Target, a putative L-fuculose phosphate aldolase from Streptomyces: MSGPRPSKEFPLHTAFYQRDAEARAVVHLHSRQATGASCLEPWSDKSALPPLTPYFVMRVGQTPLLPYAPPGDREQAERMRALPFPFRAALLQNHGPVVTGTSVRAAVETVVELEETAALLLALGSSAARLLTAEEARELARRYESPWGD

Starting antibody Fv, with heavy (HC) and light (LC) chains each numbered sequentially: VH: QVQLVQSGAEVKKPGASVKVSCKASGYTLFNNRMNWVRQAPGQGLEWMGWIFALFRKENYAQKVQGRVTMTADTSTSTAYMDLRSLRSDDTAVYYCARKTQLYDGGHGYSDFVWGQGTTVTVSS VL: DIVMTQTPLSLSVTPGQPASISCKSSQSYPSPWLPRRFYWYLQKPGQPPQLLIYEASKRASGVPDRFSGSGSGTDFTLKISRVEAEDVGIYYCMQLRDFRLTFGQGTKVEIK

Computed backbone of the complex, before any changes:
């Protein structure tokens, strides 16, 4: 289990561990593209990013956007802890991702895929793009045991 | 400073269609949900739906599902609400409303910027 | 769909006296998120709605402290400690869920 030293993000790390008994690591990186995506209106109530690629759905899953709060805010952490659906990653509005995993390596791989998805979204800009349908995303989530749609 | 300016009043007969426009100034329409809310004379506010151009996503209230189409022209920053098969009970003031983010004590919350309203009268 | 029920629908108040408006949601959202998505608005004649209370209990900028909101679960209340002439209008509760806006029927507040 990887935990932060007394830092402004400690309440969010604790909240992730409280949500998931299998969590062994929490990673918070200042990922440039994911931070950019965190500045946008969220795609849905459960995910800031749409089902743009199979790998996002499979490797990251739904990624809620938490409204802006100062770093270390206990209320933000409690709101994240209490979300009534599964996720292994969240975007902090204007701040960046916080990701959990069963190991540091797994958490880092999730953060990398989240960053790649955000980069693709931002690169597409206003261009027309086909998203995975709800059925396509649910099938991938079921097959790969990824949190989506619940 | 964000403003939403709507098209002028319209008088229509039952069975016709109406297309109300809402021009946004001071920001891009693309990456925000534009809502439409109507208010019949002497009645309360009724949400009709929204369009989110960034994701090409729409969400309509059940009462108007099948009769309404919401679109956005991001090049002119103008949103449209097209209501078809008009009935007398569609007589109302139609508002567009856009979410805005405000902050209090460092926490974000939502409010809305509203257009001035467009009166649509449906009479036989 | 969620139904928001306000009571009373009309309220006639002597200036300086308190007023209270109730709003009940037909469905509980089993999350601490519901207060964050609950709002009170005032609509004055010929104007669009103006925000009074956000997150069930927090006053929007510029709103006098005579306005207060409370509630949780399915039951929410707006109170005006001392009604003034400028408070006349129609008050709406609103819930923002999945980015959908659900309004109560409105409560018309008038001065006796």
């Amino acid at each position: 289990m990887s935990g932060p030293r007394p830092s402004k993000e400690f309440p969010l790390h604790t909240a992730f561990y409280q949500r998931d008994a299998e969590a062994r690591a929490v990673v918070h990186l200042h990922s440039r593209q994911a931070t950019g995506a965190s500045c946008l209106e969220p795609w849905s109530d459960k995910s800031a990013l749409p089902p743009l690629t199979p790998y996002f759905v499979m490797r990251v899953g739904q990624t809620p956007l938490l409204p802006y709060a100062p770093p270390g805010d206990r209320e933000q952490a409690e709101r994240m802890r209490a979300l009534p659906f599964p996720f292994r990653a969240a975007l902090l509005q204007n701040h960046g991702p916080v990701v959990t995993g069963t190991s540091v390596r797994a958490a880092v791989e999730t953060v990398v895929e989240l960053e790649e998805t955000a980069a693709l979204l931002l690169a597409l800009g206003s261009s027309a793009a086909r998203l995975l349908t709800a059925e396509e995303a649910r099938e991938l989530a079921r097959r790969y045991e990824s949190p989506w749609g619940d | 400073q964000v403003q939403l300016v709507q098209s002028g009043a319209e008088v229509k007969k039952p069975g016709a269609s109406v297309k109300v426009s809402c021009k946004a100034s001071g920001y891009t329409l693309f990456n925000n949900r534009m809502n439409w809310v109507r208010q019949a004379p002497g009645q309360g506010l009724e949400w009709m739906g929204w369009i989110f151009a960034l994701f090409r996503k729409e969400n309509y209230a059940q009462k108007v599902q099948g009769r309404v189409t919401m679109t956005a022209d991001t090049s002119t920053s103008t949103a449209y609400m097209d209501l078809r098969s008009l009935r007398s009970d569609d007589t109302a003031v139609y508002y567009c409303a856009r979410k805005t983010q405000l902050y209090d004590g460092g926490h974000g919350y939502s409010d809305f910027v509203w257009g001035q309203g467009t009166t649509v009268t449906v009479s036989s | 769909d969620i139904v928001m029920t306000q009571t009373p629908l009309s309220l006639s108040v002597t200036p300086g006296q308190p007023a209270s408006i109730s709003c009940k949601s037909s469905q509980s959202y089993p999350s601490p998120w519901l207060p964050r998505r609950f709002y009170w608005y005032l609509q004055k004649p010929g104007q669009p709605p103006q925000l009074l209370i956000y997150e069930a209990s927090k006053r929007a900028s510029g709103v006098p402290d005579r306005f207060s909101g409370s509630g949780s679960g399915t039951d929410f209340t707006l109170k005006i400690s001392r009604v003034e002439a400028e408070d006349v209008g129609i008050y709406y509760c609103m819930q923002l869920r999945d980015f959908r806006l659900t309004f109560g029927q409105g409560t018309k507040v008038e001065i006796k």

Every structure and effect described here is a computed prediction, not a measurement.

## Mutant 1

HC F55L with LC K58N is predicted to be a far worse binder than the starting design, which remains the incumbent. HC F55 normally rests against target W43, P50 and L121, while LC K58 sits near the like-charged target R79. The mutant cannot be placed reliably, but leucine may cover that hydrophobic patch less well than a ring.

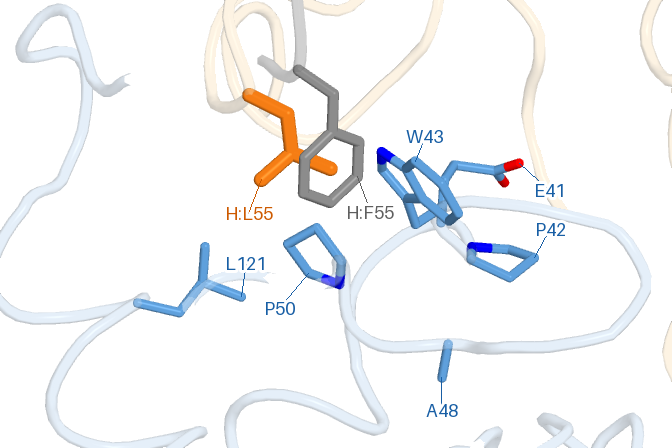
HC F55L near target W43, P50 and L121, with the old side chain gray, the new one orange and target residues blue. In every panel, a dashed line is a polar contact in that particular model; the description keeps to bonds found in a majority of the models.

## Mutant 2

For HC L54Y with LC S31N, predicted affinity is sharply down. In the incumbent, HC L54 only grazes target L40 and G125, and LC S31 has no stable contact. No dependable pose emerges, and such sparse contacts do not explain the drop.

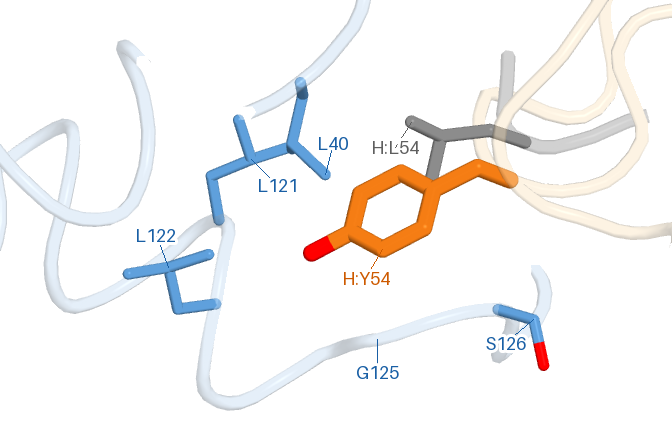
HC L54Y near target L40, L121 and G125.

## Mutant 3

With HC G108M and LC F99K, modelled engagement fades severely, leaving no trustworthy pose. HC G108 normally forms a backbone hydrogen bond with target Y68, and LC F99 lies on target P42, S44 and D45. Methionine may crowd the backbone pairing, and lysine lacks phenylalanine's flat packing face.

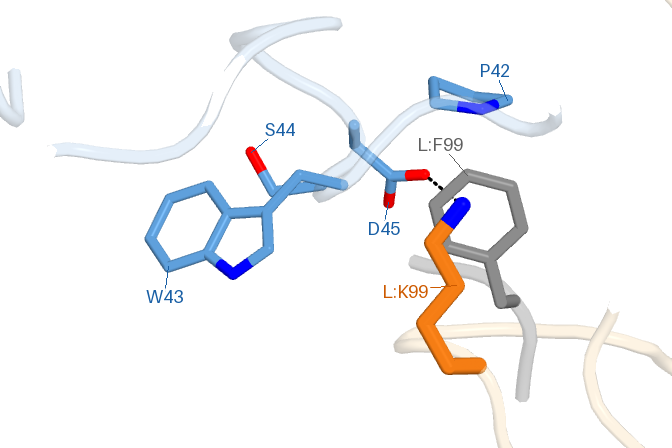
LC F99K beside the target loop from P42 to D45.

## Mutant 4

The mutant carrying HC K57F, LC Y29V and LC F99R loses much of its predicted affinity, and its placement is uncertain. Phenylalanine cannot reproduce the hydrogen bond from HC K57 to the target W43 backbone. LC Y29 only brushes target D45. A positive charge at LC 99 might seem to suit that aspartate, but again costs the aromatic ring.

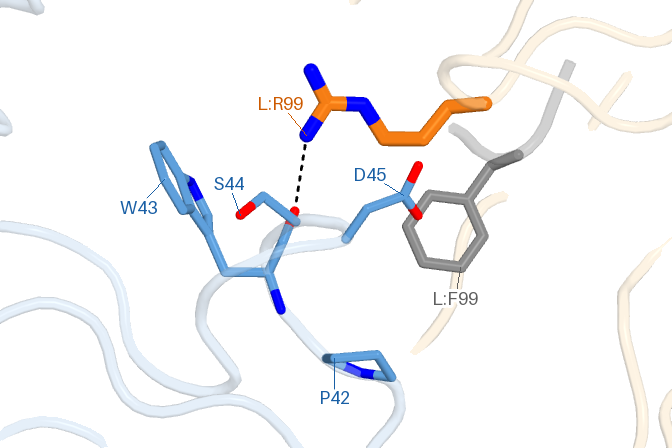
LC F99R near target P42, S44 and D45.

## Mutant 5

For HC H107R with LC R97E, the model returns improved binding, making this the incumbent. The mutated residues do not explain the gain: HC 107 loses its hydrogen bond to target D73, and LC 97, previously out of contact, puts a negative charge near target D45.

Elsewhere, LC W33 and D98 gain hydrogen bonds to target D45, while HC Y103 and G108 release target Y68. The benefit may therefore be indirect.

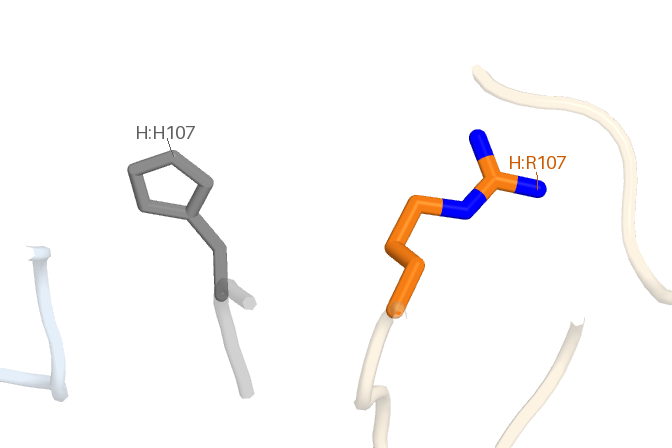
HC H107R, with the old binder laid onto the new pose and no target residue close enough to draw.

## Mutant 6

HC N31I with LC R37S is expected to bind about as well as the incumbent, which is kept. Isoleucine turns a glancing contact with target L40 into hydrophobic packing, while serine gives up the LC R37 salt bridge to target D45. Gain and loss may cancel.

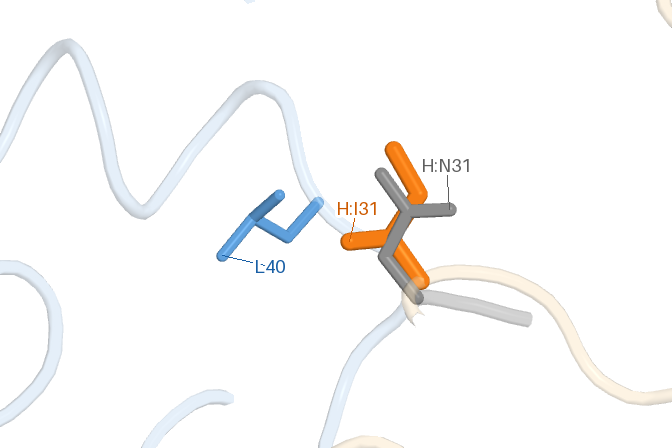
HC N31I beside target L40.

## Mutant 7

With HC N32D, F55N and R56Y, computed affinity is far down, and no reliable pose results. In the incumbent these residues lean on target E41, the W43/P50/L121 patch and A128, respectively. Aspartate could repel the glutamate, and small, polar asparagine seems a poor match for the hydrophobic patch.

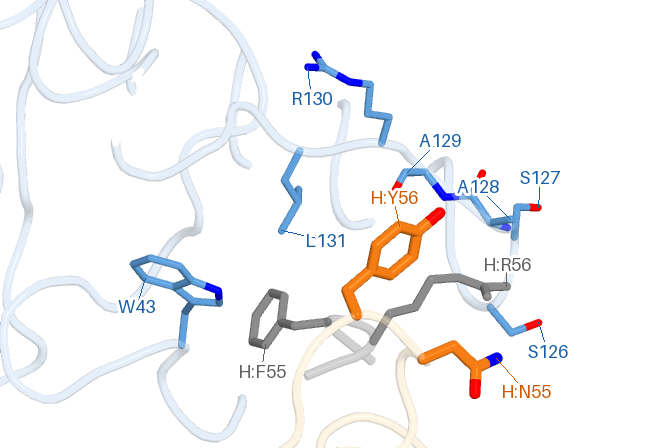
HC F55N and R56Y laid onto the earlier pose, near target W43 and S126 to L131.

## Mutant 8

With HC R33H, LC W33F and LC R36F, engagement is predicted to fade. HC 33 trades hydrogen bonds to the target P42 and W43 backbone for bonding to E41, perhaps because histidine lacks arginine's reach. LC F33 still touches target L83 but, lacking the indole NH, no longer bonds to D45. LC F36 replaces charge repulsion with packing at target R79, without rescuing the combination.

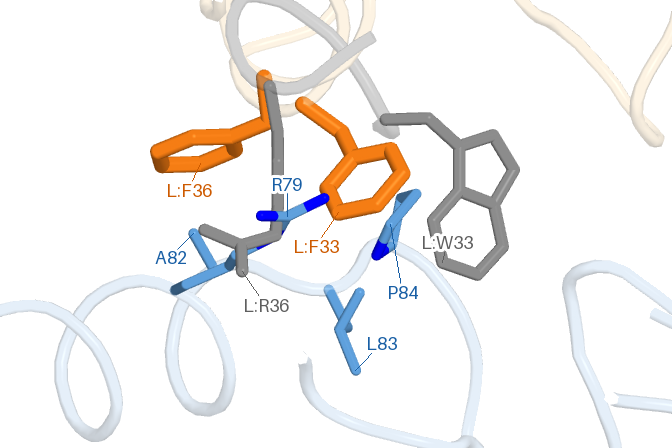
LC W33F and R36F near target R79, L83 and P84, with the old binder laid onto the new pose.

## Mutant 9

The HC L54F, R56Y and K99Y mutant loses predicted affinity. HC F54 now presses on target L40, L121 and G125, and HC Y56 extends its contact from target A128 to S127 and S126. However, HC Y99 replaces a salt bridge to target E41 with simple packing, and LC W33 leaves target D45. These losses may outweigh the added aromatic contact.

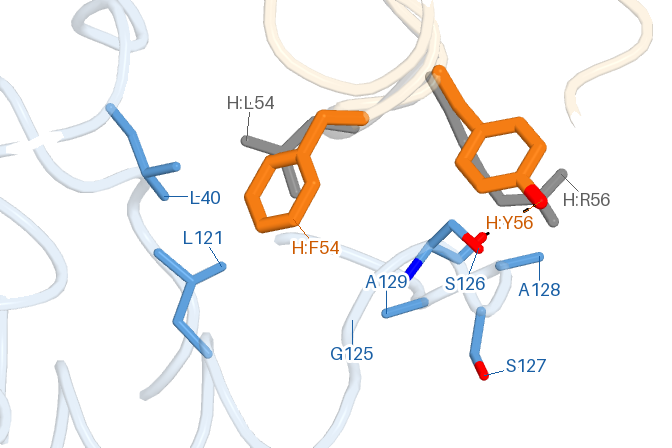
HC R56Y and L54F near target L40, L121 and G125 to A129.

## Mutant 10

For HC R33V with F55W, the model gives severely impaired binding and no settled pose. Valine cannot supply arginine's hydrogen bonds to the target P42 and W43 backbone. Tryptophan keeps HC 55 aromatic but may be too bulky beside target W43, P50 and L121.

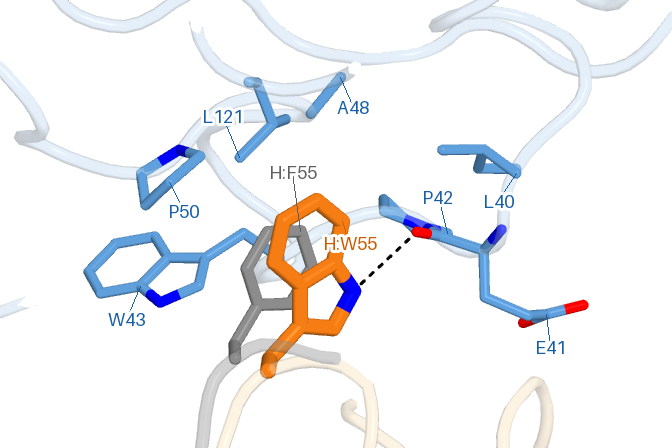
HC F55W near target W43, P50 and L121.

## Mutant 11

HC R33Y with LC R36Q is predicted to bind far worse than the incumbent. Glutamine removes a positive charge that sits by target P67 and R79, which should ease repulsion. Losing HC R33's hold on the target backbone seems the likelier cause, though there is no dependable pose to check.

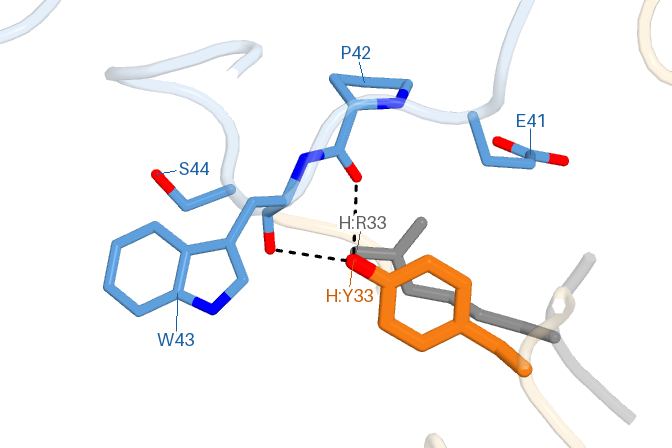
HC R33Y beside target E41 to S44.

## Mutant 12

For HC N31G, HC G108S and LC Y29F, predicted affinity is up, and this mutant becomes the incumbent. HC 31, formerly just skimming target L40 and E41, now forms a backbone-to-backbone hydrogen bond with E41, possibly helped by glycine's flexibility. HC R33 also closes in on that glutamate.

HC 108 goes from no stable contact to hydrogen bonding with the target Y68 backbone. LC 29 has no lasting contact before or after, so the HC mutations are the likelier contributors, although neither is tested alone.

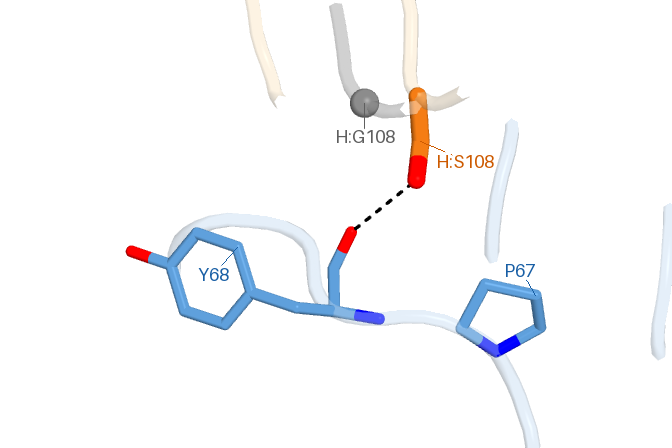
HC G108S near target P67 and Y68, with the old binder laid onto the new pose.

## Mutant 13

With HC Y103S and LC L34G, engagement is expected to weaken. HC Y103 lies along target Y68, A69 and P70 and hydrogen bonds to D73, while LC L34 touches target P84. The smaller replacements lose all of this, and new salt bridges from HC R107 to target D73 and E75 apparently do not compensate.

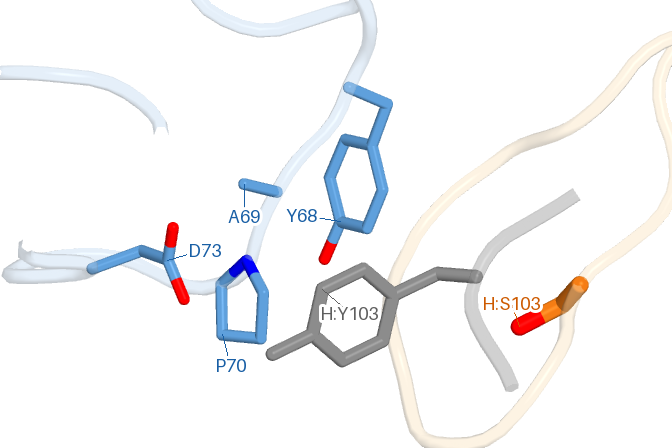
HC Y103S near target Y68, A69, P70 and D73.

## Mutant 14

The HC N32R and R33W mutant suffers a large loss of predicted affinity and cannot be positioned reliably. Both original residues rest on target E41, and HC R33 adds a salt bridge there while bonding to the target P42 and W43 backbone. Rigid, uncharged tryptophan probably cannot sustain this network, even with an arginine next door.

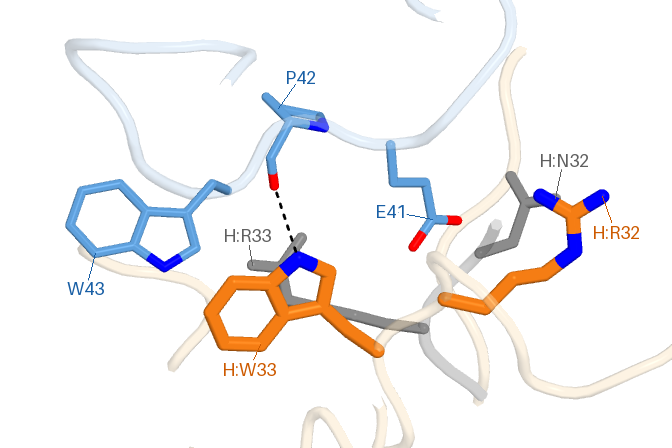
HC R33W and N32R near target E41, P42 and W43.

## Mutant 15

For HC N32D with L54Q, the model shows impaired binding and a shifted pose. HC 32 still touches target E41 but now shares its charge, and HC G31 and R33 lose their backbone hydrogen bonds to it, consistent with repulsion. Polar HC Q54 also gives up leucine's contact with target L121.

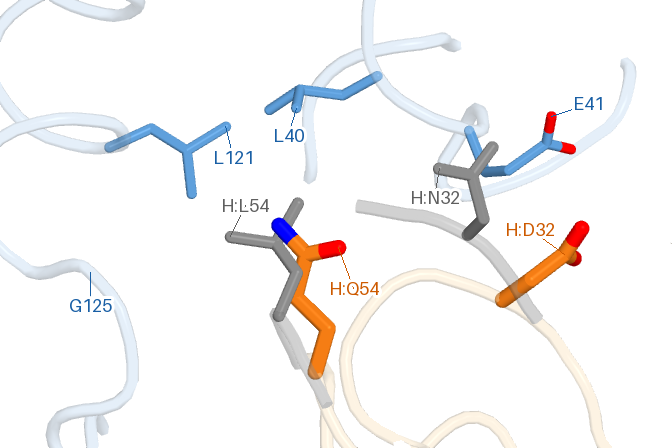
HC L54Q and N32D near target L40, E41, L121 and G125.

## Mutant 16

HC R107K with LC F99T is computed to be a worse binder than the incumbent. HC 107 loses only a faint contact with target E75. LC 99 goes from covering target P42, S44 and D45 to scarcely reaching D45, so the missing ring is the more plausible cause.

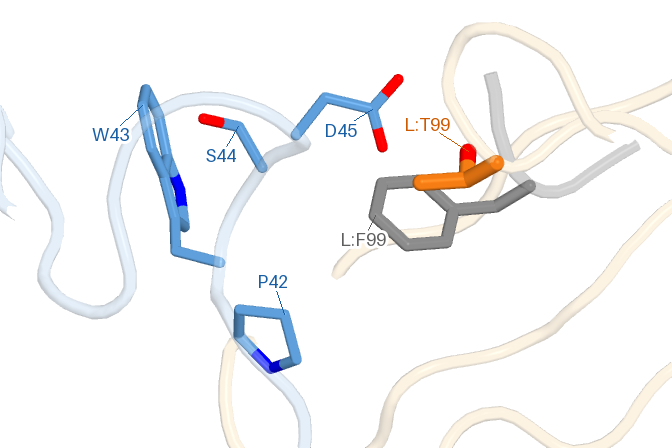
LC F99T beside target P42 to D45.

## Mutant 17

With HC F55Y, HC G106L and LC F99L, predicted affinity is down. HC Y55 keeps phenylalanine's packing partners, and HC 106 stays marginal near target D73. LC L99 holds target S44 and D45 but loses P42, while HC Y103 slips off target Y68 and A69. Either loss could contribute.

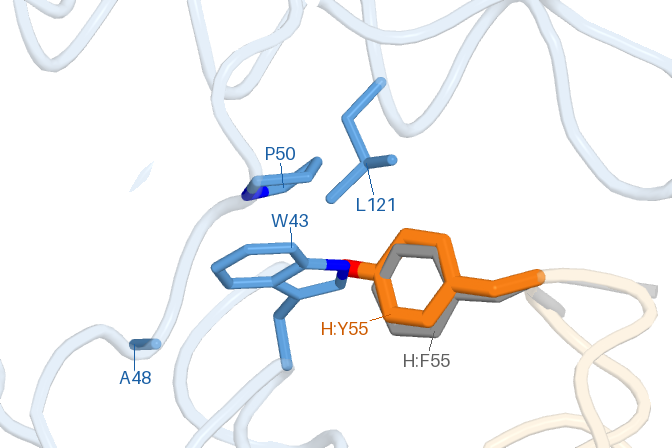
HC F55Y near target W43, A48, P50 and L121.

## Overall best design

Mutant 12 is the best design, carrying HC H107R and LC R97E from mutant 5 plus HC N31G, HC G108S and LC Y29F. It is predicted to bind far better than the start, with moderate confidence in the modelled interface.

Its sequence: VH: QVQLVQSGAEVKKPGASVKVSCKASGYTLFGNRMNWVRQAPGQGLEWMGWIFALFRKENYAQKVQGRVTMTADTSTSTAYMDLRSLRSDDTAVYYCARKTQLYDGGRSYSDFVWGQGTTVTVSS VL: DIVMTQTPLSLSVTPGQPASISCKSSQSFPSPWLPRRFYWYLQKPGQPPQLLIYEASKRASGVPDRFSGSGSGTDFTLKISRVEAEDVGIYYCMQLEDFRLTFGQGTKVEIK

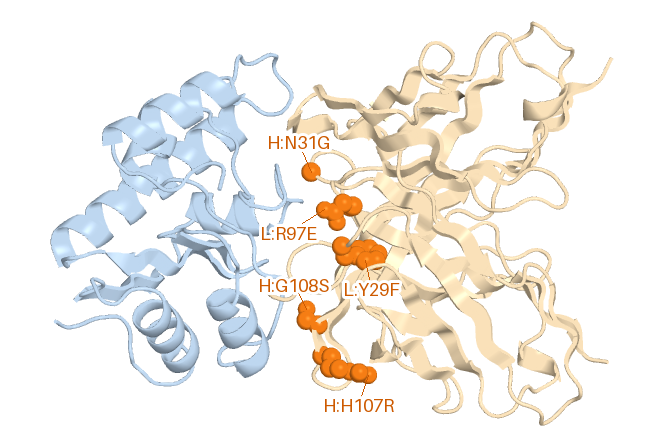
The final complex, with the target pale blue, the binder pale orange and side chains that differ from the start as orange spheres.

## What this target wants

The predictions favor a close grip on the target loop from E41 to D45. That means arginine at HC 33 for target E41 and the neighboring backbone, phenylalanine at HC 55 for the target W43/P50/L121 patch, and phenylalanine at LC 99 over target P42, S44 and D45. Every mutant replacing any of these fares worse, although mutations always come in groups, so individual roles are inferred.

The predictions also favor hydrogen bonds to exposed target backbone, from glycine at HC 31 to target E41 and from serine at HC 108 to target Y68. Tyrosine at HC 103 covers target Y68 to P70, and leucines at HC 54 and LC 34 add hydrophobic contact with target L121 and P84.

They argue against shrinking the contacting aromatics, placing an acid at HC 32 beside target E41, or trading established polar contacts for extra aromatic bulk.